The target is a PPC domain-containing protein from Spiroplasma, possibly just one domain of it. The site combines a strand near its N-terminus with a nearby helix, and the binder is a nanobody, numbered sequentially along its chain. All structures and binding effects here are computed, not measured.

Target sequence: MEIKERSNRILLIMNSGENIKAILNDVVFQYGIIEATIYGFGYCKEIEWGTLEKEDPIFYKKNFLKKTAIISSFNGSITDRNIHVHMSGIGTNNFIFSGHFISAISGENFSVTLDILKTE

Starting nanobody: QVQLVESGGGLVQPGGSLRLSCAASGSGSRMLPAGWYRQAPGEQRESVASMNSRGETRYADSVKGRFTISRDNAKNTVALQMNSLKPEDTAVYYCHAFVRWRGRIKLYWGQGTQVTVSS

Modelled complex:
């Protein structure tokens, strides 16, 4: 994985086969990120996500796909150092999925931008 | 090319100490603050200790009070002081760091160093 820095923004360029959740956690810690917006897209080789099961309290059903998928959106935030991302994607045979991002292994051309909110 | 190279592993008795060191190769390279991971046979790789650019540290619960991560910017190294070692600490220990070199920042894993705690 490579990082490009531009002022308050960093671009994370993943290699294929990297653990996206682990890398995001490492970057949040290494850069001391408290608050940021997250957006990304690309391919993944596997992905785990949550869909709503219950709404009070909110409870997710876990879903897993161990196949190449297009990740069309990867949107979220960092608040109080905590990463929260929702995503959408398309697998083989037009399988469409969306939900709370849990973990993924990057495929080709996966990138994430962190727009860091500076504190004065 | 940049590489992370670990040293300081070996065989030690329970209750003993070891100091691991990790250096980034490449003329003009700069290791950003980094972390140590370990992997025992048949287990998943786990975070042991890490330090960020602000000097903040994190430790796994199993090593708190026994292990200390430190950085030497002049030597371009990160170290892990391991005290009061237990058989459960037996694993391959990996350095994991961002390295700035020739205007690029990339994330690297070292090749690992074996730590064995046995009587």
């Amino acid at each position: 994985m490579e990082i490009k820095e531009r002022s308050n923004r960093i671009l994370l360029i993943m290699n294929s086969g990297e653990n996206i959740k682990a890398i995001l956690n490492d970057v949040v810690f290494q850069y001391g990120i408290i608050e940021a917006t997250i957006y990304g897209f690309g391919y993944c080789k596997e992905i785990e996500w949550g869909t709503l099961e219950k709404e009070d309290p909110i409870f997710y059903k876990k879903n897993f796909l161990k196949k190449t998928a297009i990740i069309s959106s990867f949107n979220g935030s960092i608040t109080d150092r905590n990463i929260h991302v929702h995503m959408s994607g398309i697998g083989t045979n037009n399988f469409i999925f969306s939900g709370h991002f849990i973990s993924a292994i990057s495929g080709e051309n996966f990138s994430v931008t962190l727009d860091i909110l500076k504190t004065e | 090319q940049v590489q992370l190279v670990e040293s300081g592993g070996g065989l030690v008795q329970p209750g003993g100490s070891l100091r691991l060191s990790c250096a980034a190769s490449g003329s003009g390279s700069r290791m950003l603050p980094a972390g140590w991971y370990r992997q025992a046979p048949g287990e998943q790789r786990e975070s042991v200790a890490s330090m960020n650019s602000r000097g903040e540290t994190r430790y796994a619960d199993s090593v708190k009070g026994r292990f200390t991560i430190s950085r030497d910017n002049a030597k371009n190294t990160v170290a892990l002081q391991m005290n009061s070692l237990k058989p459960e600490d037996t694993a391959v220990y990996y350095c994991h760091a961002f390295v700035r070199w020739r205007g690029r920042i990339k994330l690297y894993w070292g090749q690992g160093t074996q730590v064995t705690v046995s009587s």

At the outset, CDR3 pairs its backbone with target Met1 and Ile3, while CDR1 and CDR2 gather around target Phe29 and Gln30 on the helix.

## Mutant 1: positions 56 and 104

Following Glu56 to Asp in CDR2 and Arg104 to Val in CDR3, the nanobody is predicted to bind less tightly. Glu56 forms a salt bridge with target Arg81, which the shorter Asp loses. Val104 makes more contact with target Glu2 than Arg does, but cannot complement its charge. The starting design remains the running best.

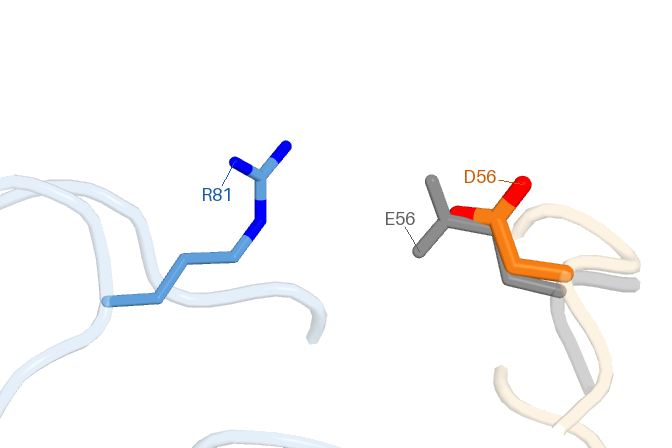
Glu56 to Asp near target Arg81, with the old side chain gray, the new one orange and target residues blue. Only one of the repeated predictions is pictured each time, with dashes for its possible hydrogen bonds; the text goes by what most predictions agree on, which may be fewer bonds.

## Mutant 2: positions 32 and 55

Carrying Leu32 to Asp in CDR1 and Gly55 to Asp in CDR2, the nanobody is probably a much stronger binder. Leu32 has no steady contact, whereas Asp32 hydrogen-bonds through its backbone to target Gln30. Position 55 makes no lasting contact either way. Binder Arg54 gains hydrogen bonds to the backbone of target Phe29 and Gln30 and escapes the like charge of target Arg81. The credit cannot be divided, and both mutations enter the running best.

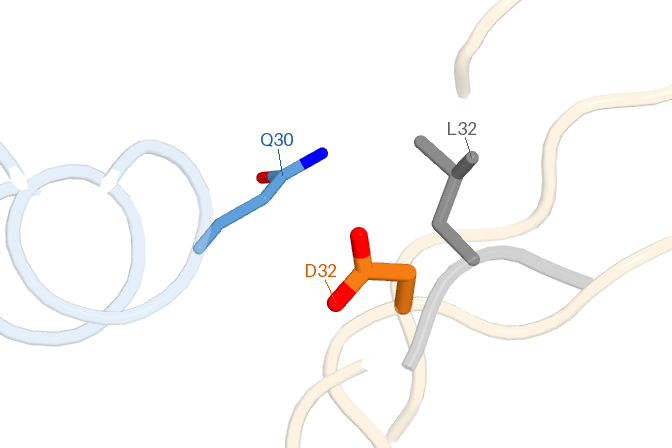
Leu32 to Asp, with target Gln30.

## Mutant 3: positions 32 and 104

Here Asp32 to Glu and Arg104 to Phe are examined, and predicted binding is greatly diminished. The longer Glu32 loses the backbone hydrogen bond to target Gln30. In the running best, Arg104 forms a salt bridge with target Glu2, which the uncharged Phe only grazes. Either loss could matter, and neither mutation is kept.

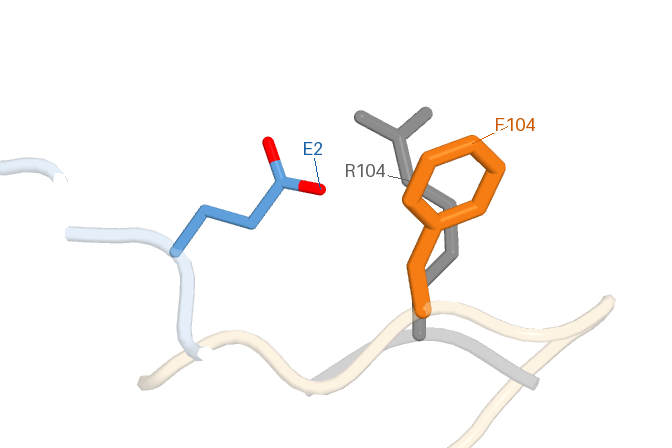
Arg104 to Phe, with target Glu2.

## Mutant 4: positions 58 and 105

Arg58 to Ile in CDR2 with Ile105 to Leu in CDR3 probably makes a far worse binder. Arg58 hydrogen-bonds to the backbone of target Asn25, pairs with target Asp26 and lies against target Phe29; Ile retains only the last contact. Leu105 preserves the backbone pairing with target Ile3 but loses touch with target Glu5. Binder Arg54's two hydrogen bonds to the helix also go. Both mutations are dropped.

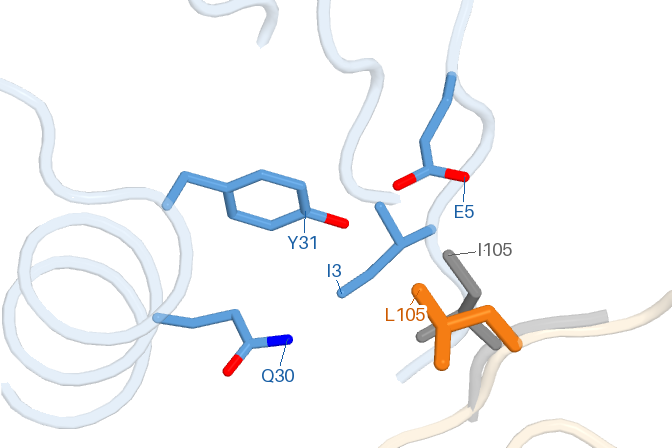
Ile105 to Leu, with target Ile3, Glu5, Gln30 and Tyr31.

## Mutant 5: positions 32 and 106

Put simply, Asp32 to Leu with Lys106 to Leu in CDR3 is expected to make the nanobody stick much less tightly. Leu106 rests against target Glu2 as Lys does, though without the favorable charge. Restoring Leu32 removes that position's bond to target Gln30, and binder Arg54 and Arg58 lose their hydrogen bonds to the helix backbone. Asp32 may help organize these loops, but the second mutation clouds that inference. Neither is kept.

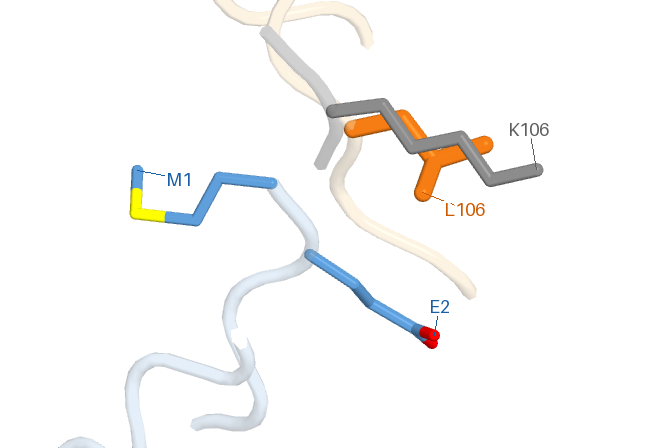
Lys106 to Leu, with target Met1 and Glu2.

## Mutant 6: position 105

If you mutate Ile105 to Val, predicted binding goes down sharply. Val keeps the backbone pairing and side-chain contact with target Ile3 but, one carbon shorter, no longer reaches target Glu5. Binder Arg58 also loses its bond to target Asn25. Isoleucine's full shape seems to help seat the nanobody, and it stays.

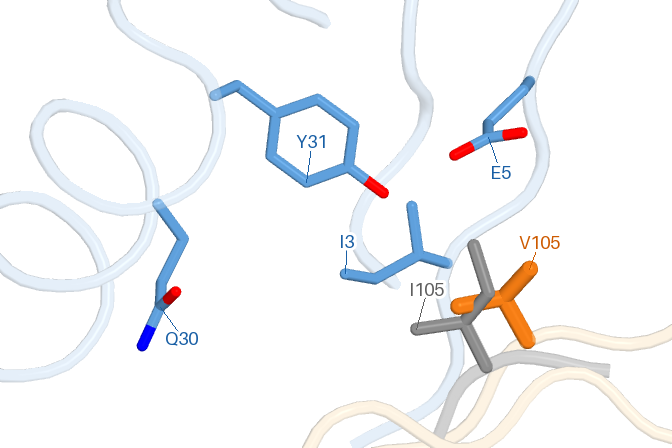
Ile105 to Val, with target Ile3, Glu5, Gln30 and Tyr31.

## Mutant 7: positions 98 and 105

After Phe98 to Asp and Ile105 to Gly, both in CDR3, the nanobody is predicted to bind far less tightly. Phe98 sits between strand and helix, touching target Met1, Ile3, Asp26, Val27 and Gln30. Asp would put a charge in that largely hydrophobic patch, while Gly removes the side chain covering target Ile3. The mutant cannot be placed reliably, so its contacts are unknown, and it is set aside.

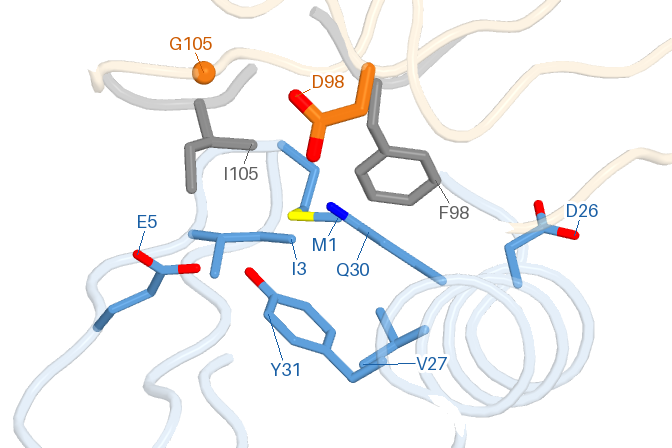
Phe98 to Asp and Ile105 to Gly, laid onto the earlier design's pose, with target Met1, Ile3, Glu5, Asp26, Val27, Gln30 and Tyr31.

## Mutant 8: position 104

With Arg104 to Thr, the nanobody is probably a weaker binder than the running best. The salt bridge to target Glu2 gives way to a glancing contact. With no other mutation present, this argues for a long, positive side chain here, and Arg stays.

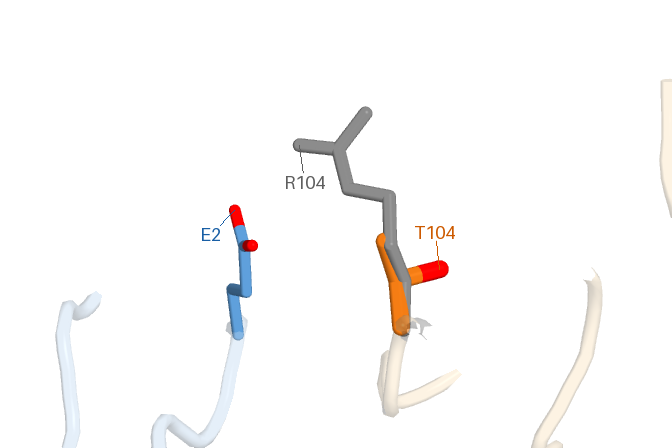
Arg104 to Thr, with target Glu2.

## Mutant 9: positions 56 and 104

Next come Glu56 to Lys and Arg104 to Leu, which greatly diminish modelled binding. Glu56 lies against target Phe29 in the running best, whereas Lys finds a salt bridge with target Glu120. Leu104, however, forfeits the one with target Glu2, and binder Arg54 and Arg58 lose their bonds to the helix backbone. The new charge pair apparently cannot compensate, and both mutations are dropped.

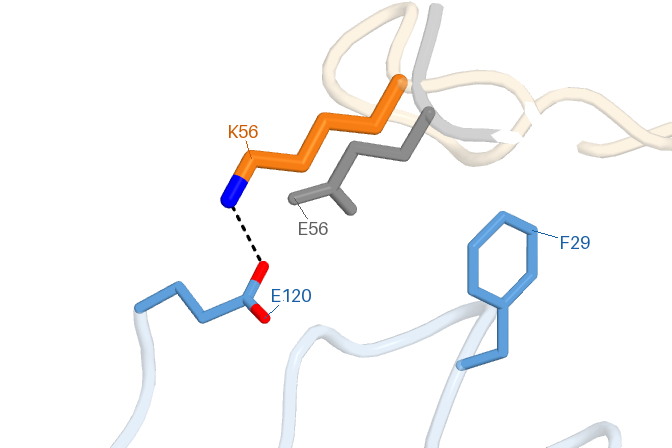
Glu56 to Lys, with target Phe29 and Glu120.

## Mutant 10: position 33

Pro33 to Thr in CDR1 probably gives a better binder. Thr keeps proline's contacts with target Phe29 and Gln30 and adds hydrogen bonds to Gln30 through both backbone and side chain. Binder Ser53 also gains two bonds to that glutamine. A small hydroxyl-bearing residue plausibly suits an amide that can both donate and accept hydrogen bonds. Thr33 joins the running best.

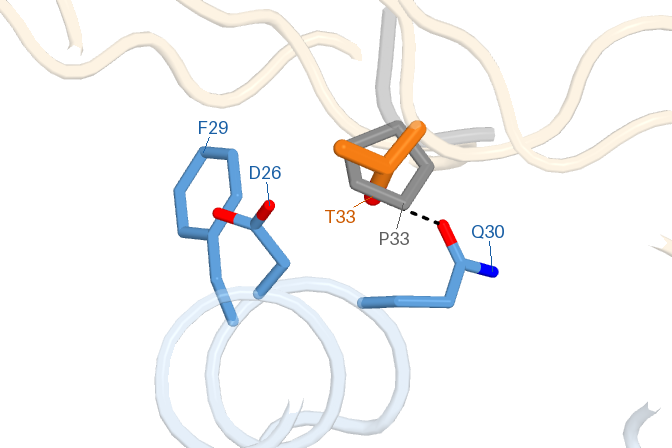
Pro33 to Thr, with target Asp26, Phe29 and Gln30.

## Mutant 11: positions 52 and 56

Together, Asn52 to Pro and Glu56 to Ile in CDR2 should make the nanobody stick much less tightly, according to the prediction. Both original residues touch target Phe29, and Asn52 also hydrogen-bonds to its backbone. Proline cannot donate such a bond and may distort the loop, but no trustworthy arrangement emerges to check this. Neither mutation is kept.

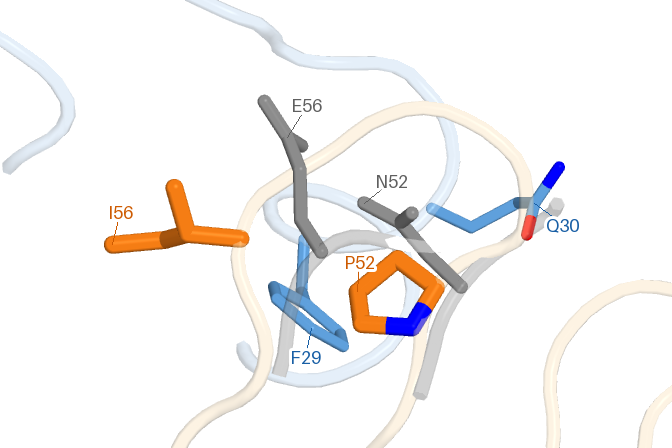
Asn52 to Pro and Glu56 to Ile, laid onto the earlier design's pose, with target Phe29 and Gln30.

## Mutant 12: position 58

If you change Arg58 to Thr, computed binding falls steeply. Thr still touches target Phe29 but loses the bond to the backbone of target Asn25. The nanobody shifts, bringing its Asp32 and Thr33 against target Tyr31 and leaving Asp32 near the like charge of target Glu5. Arginine's reach may help anchor the helix, and it stays.

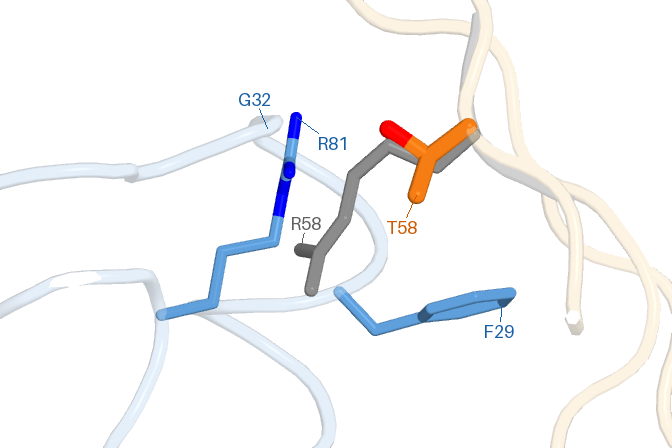
Arg58 to Thr, with the old binder laid onto the new pose, beside target Phe29, Gly32 and Arg81.

## Mutant 13: positions 58 and 105

Following Arg58 to Ser and Ile105 to Leu, the nanobody is predicted to bind less tightly. Ser58 keeps contact with target Phe29 but loses the bond to target Asn25, and Leu105 again misses target Glu5. These contacts do not explain why the penalty is milder than for Thr58 alone. The running best is unchanged.

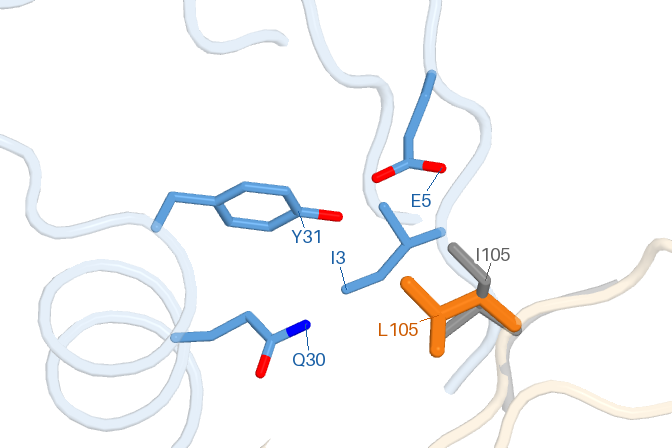
Ile105 to Leu, with target Ile3, Glu5, Gln30 and Tyr31.

## Mutant 14: position 51

Carrying Met51 to Ile in CDR2, the nanobody probably binds much as the running best does. Both residues only brush target Phe29, so this hydrophobic swap has little to alter at the interface. Met51 is retained.

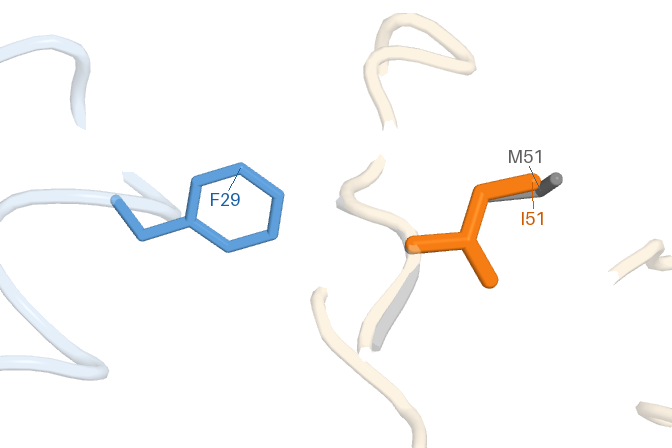
Met51 to Ile, with target Phe29.

## Mutant 15: position 52

Here Asn52 to Glu is examined, and predicted binding is severely diminished. The model finds no dependable way to seat this mutant. Like proline, charged glutamate lacks a side-chain donor, so losing Asn's hydrogen bond to the backbone of target Phe29 is a plausible cause. Asn52 stays.

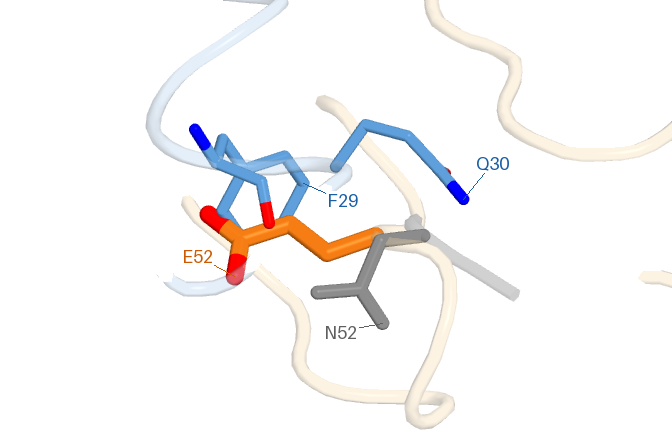
Asn52 to Glu, laid onto the earlier design's pose, with target Phe29 and Gln30.

## Mutant 16: positions 32 and 50

Asp32 to Asn with Ser50 to Asn, at the start of CDR2, probably makes a worse binder. Position 32 still rests against target Gln30 and position 50 against target Phe29, but binder Ser53 loses its backbone bond to Gln30. Lost charge or added bulk could be responsible, and neither mutation is kept.

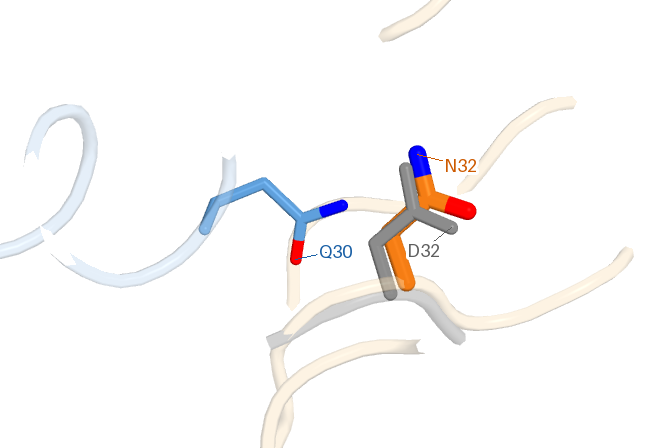
Asp32 to Asn, with target Gln30.

## The best design and what the target wants

Mutant 10 is the overall best, carrying Leu32 to Asp, Pro33 to Thr and Gly55 to Asp. Its interface is modelled with confidence, and it is predicted to bind far better than the starting nanobody.

Final nanobody: QVQLVESGGGLVQPGGSLRLSCAASGSGSRMDTAGWYRQAPGEQRESVASMNSRDETRYADSVKGRFTISRDNAKNTVALQMNSLKPEDTAVYYCHAFVRWRGRIKLYWGQGTQVTVSS

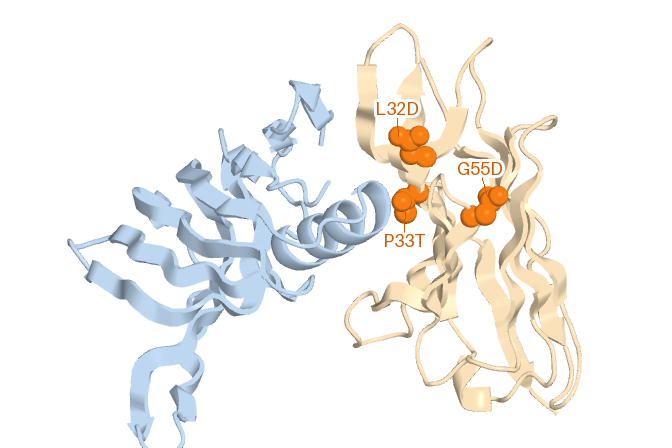
The whole final complex, target pale blue and binder pale orange, with side chains that differ from the start as orange spheres.

Along the helix, the predictions favor small polar residues around target Gln30, namely binder Asp32, Thr33 and Ser53. They also favor donors for the helix backbone: binder Asn52 and Arg54 near target Phe29, and the long Arg58 reaching target Asn25. Binder Asp55 comes with Asp32, but its own contribution is unresolved.

Along the strand, they favor backbone pairing through binder Ile105 and Leu107, with isoleucine's particular shape at 105. Binder Arg100 and Arg104 answer target Glu5 and Glu2, while the aromatic Phe98 fills the patch between strand and helix, though it is never changed alone.

The changes to avoid, on these predictions, are shortening binder Arg58 or Ile105, neutralizing Arg104, removing the donor at 52 and, less certainly, replacing Asp32 or putting charge at 98. Position 51, at the margin, tolerates a conservative swap.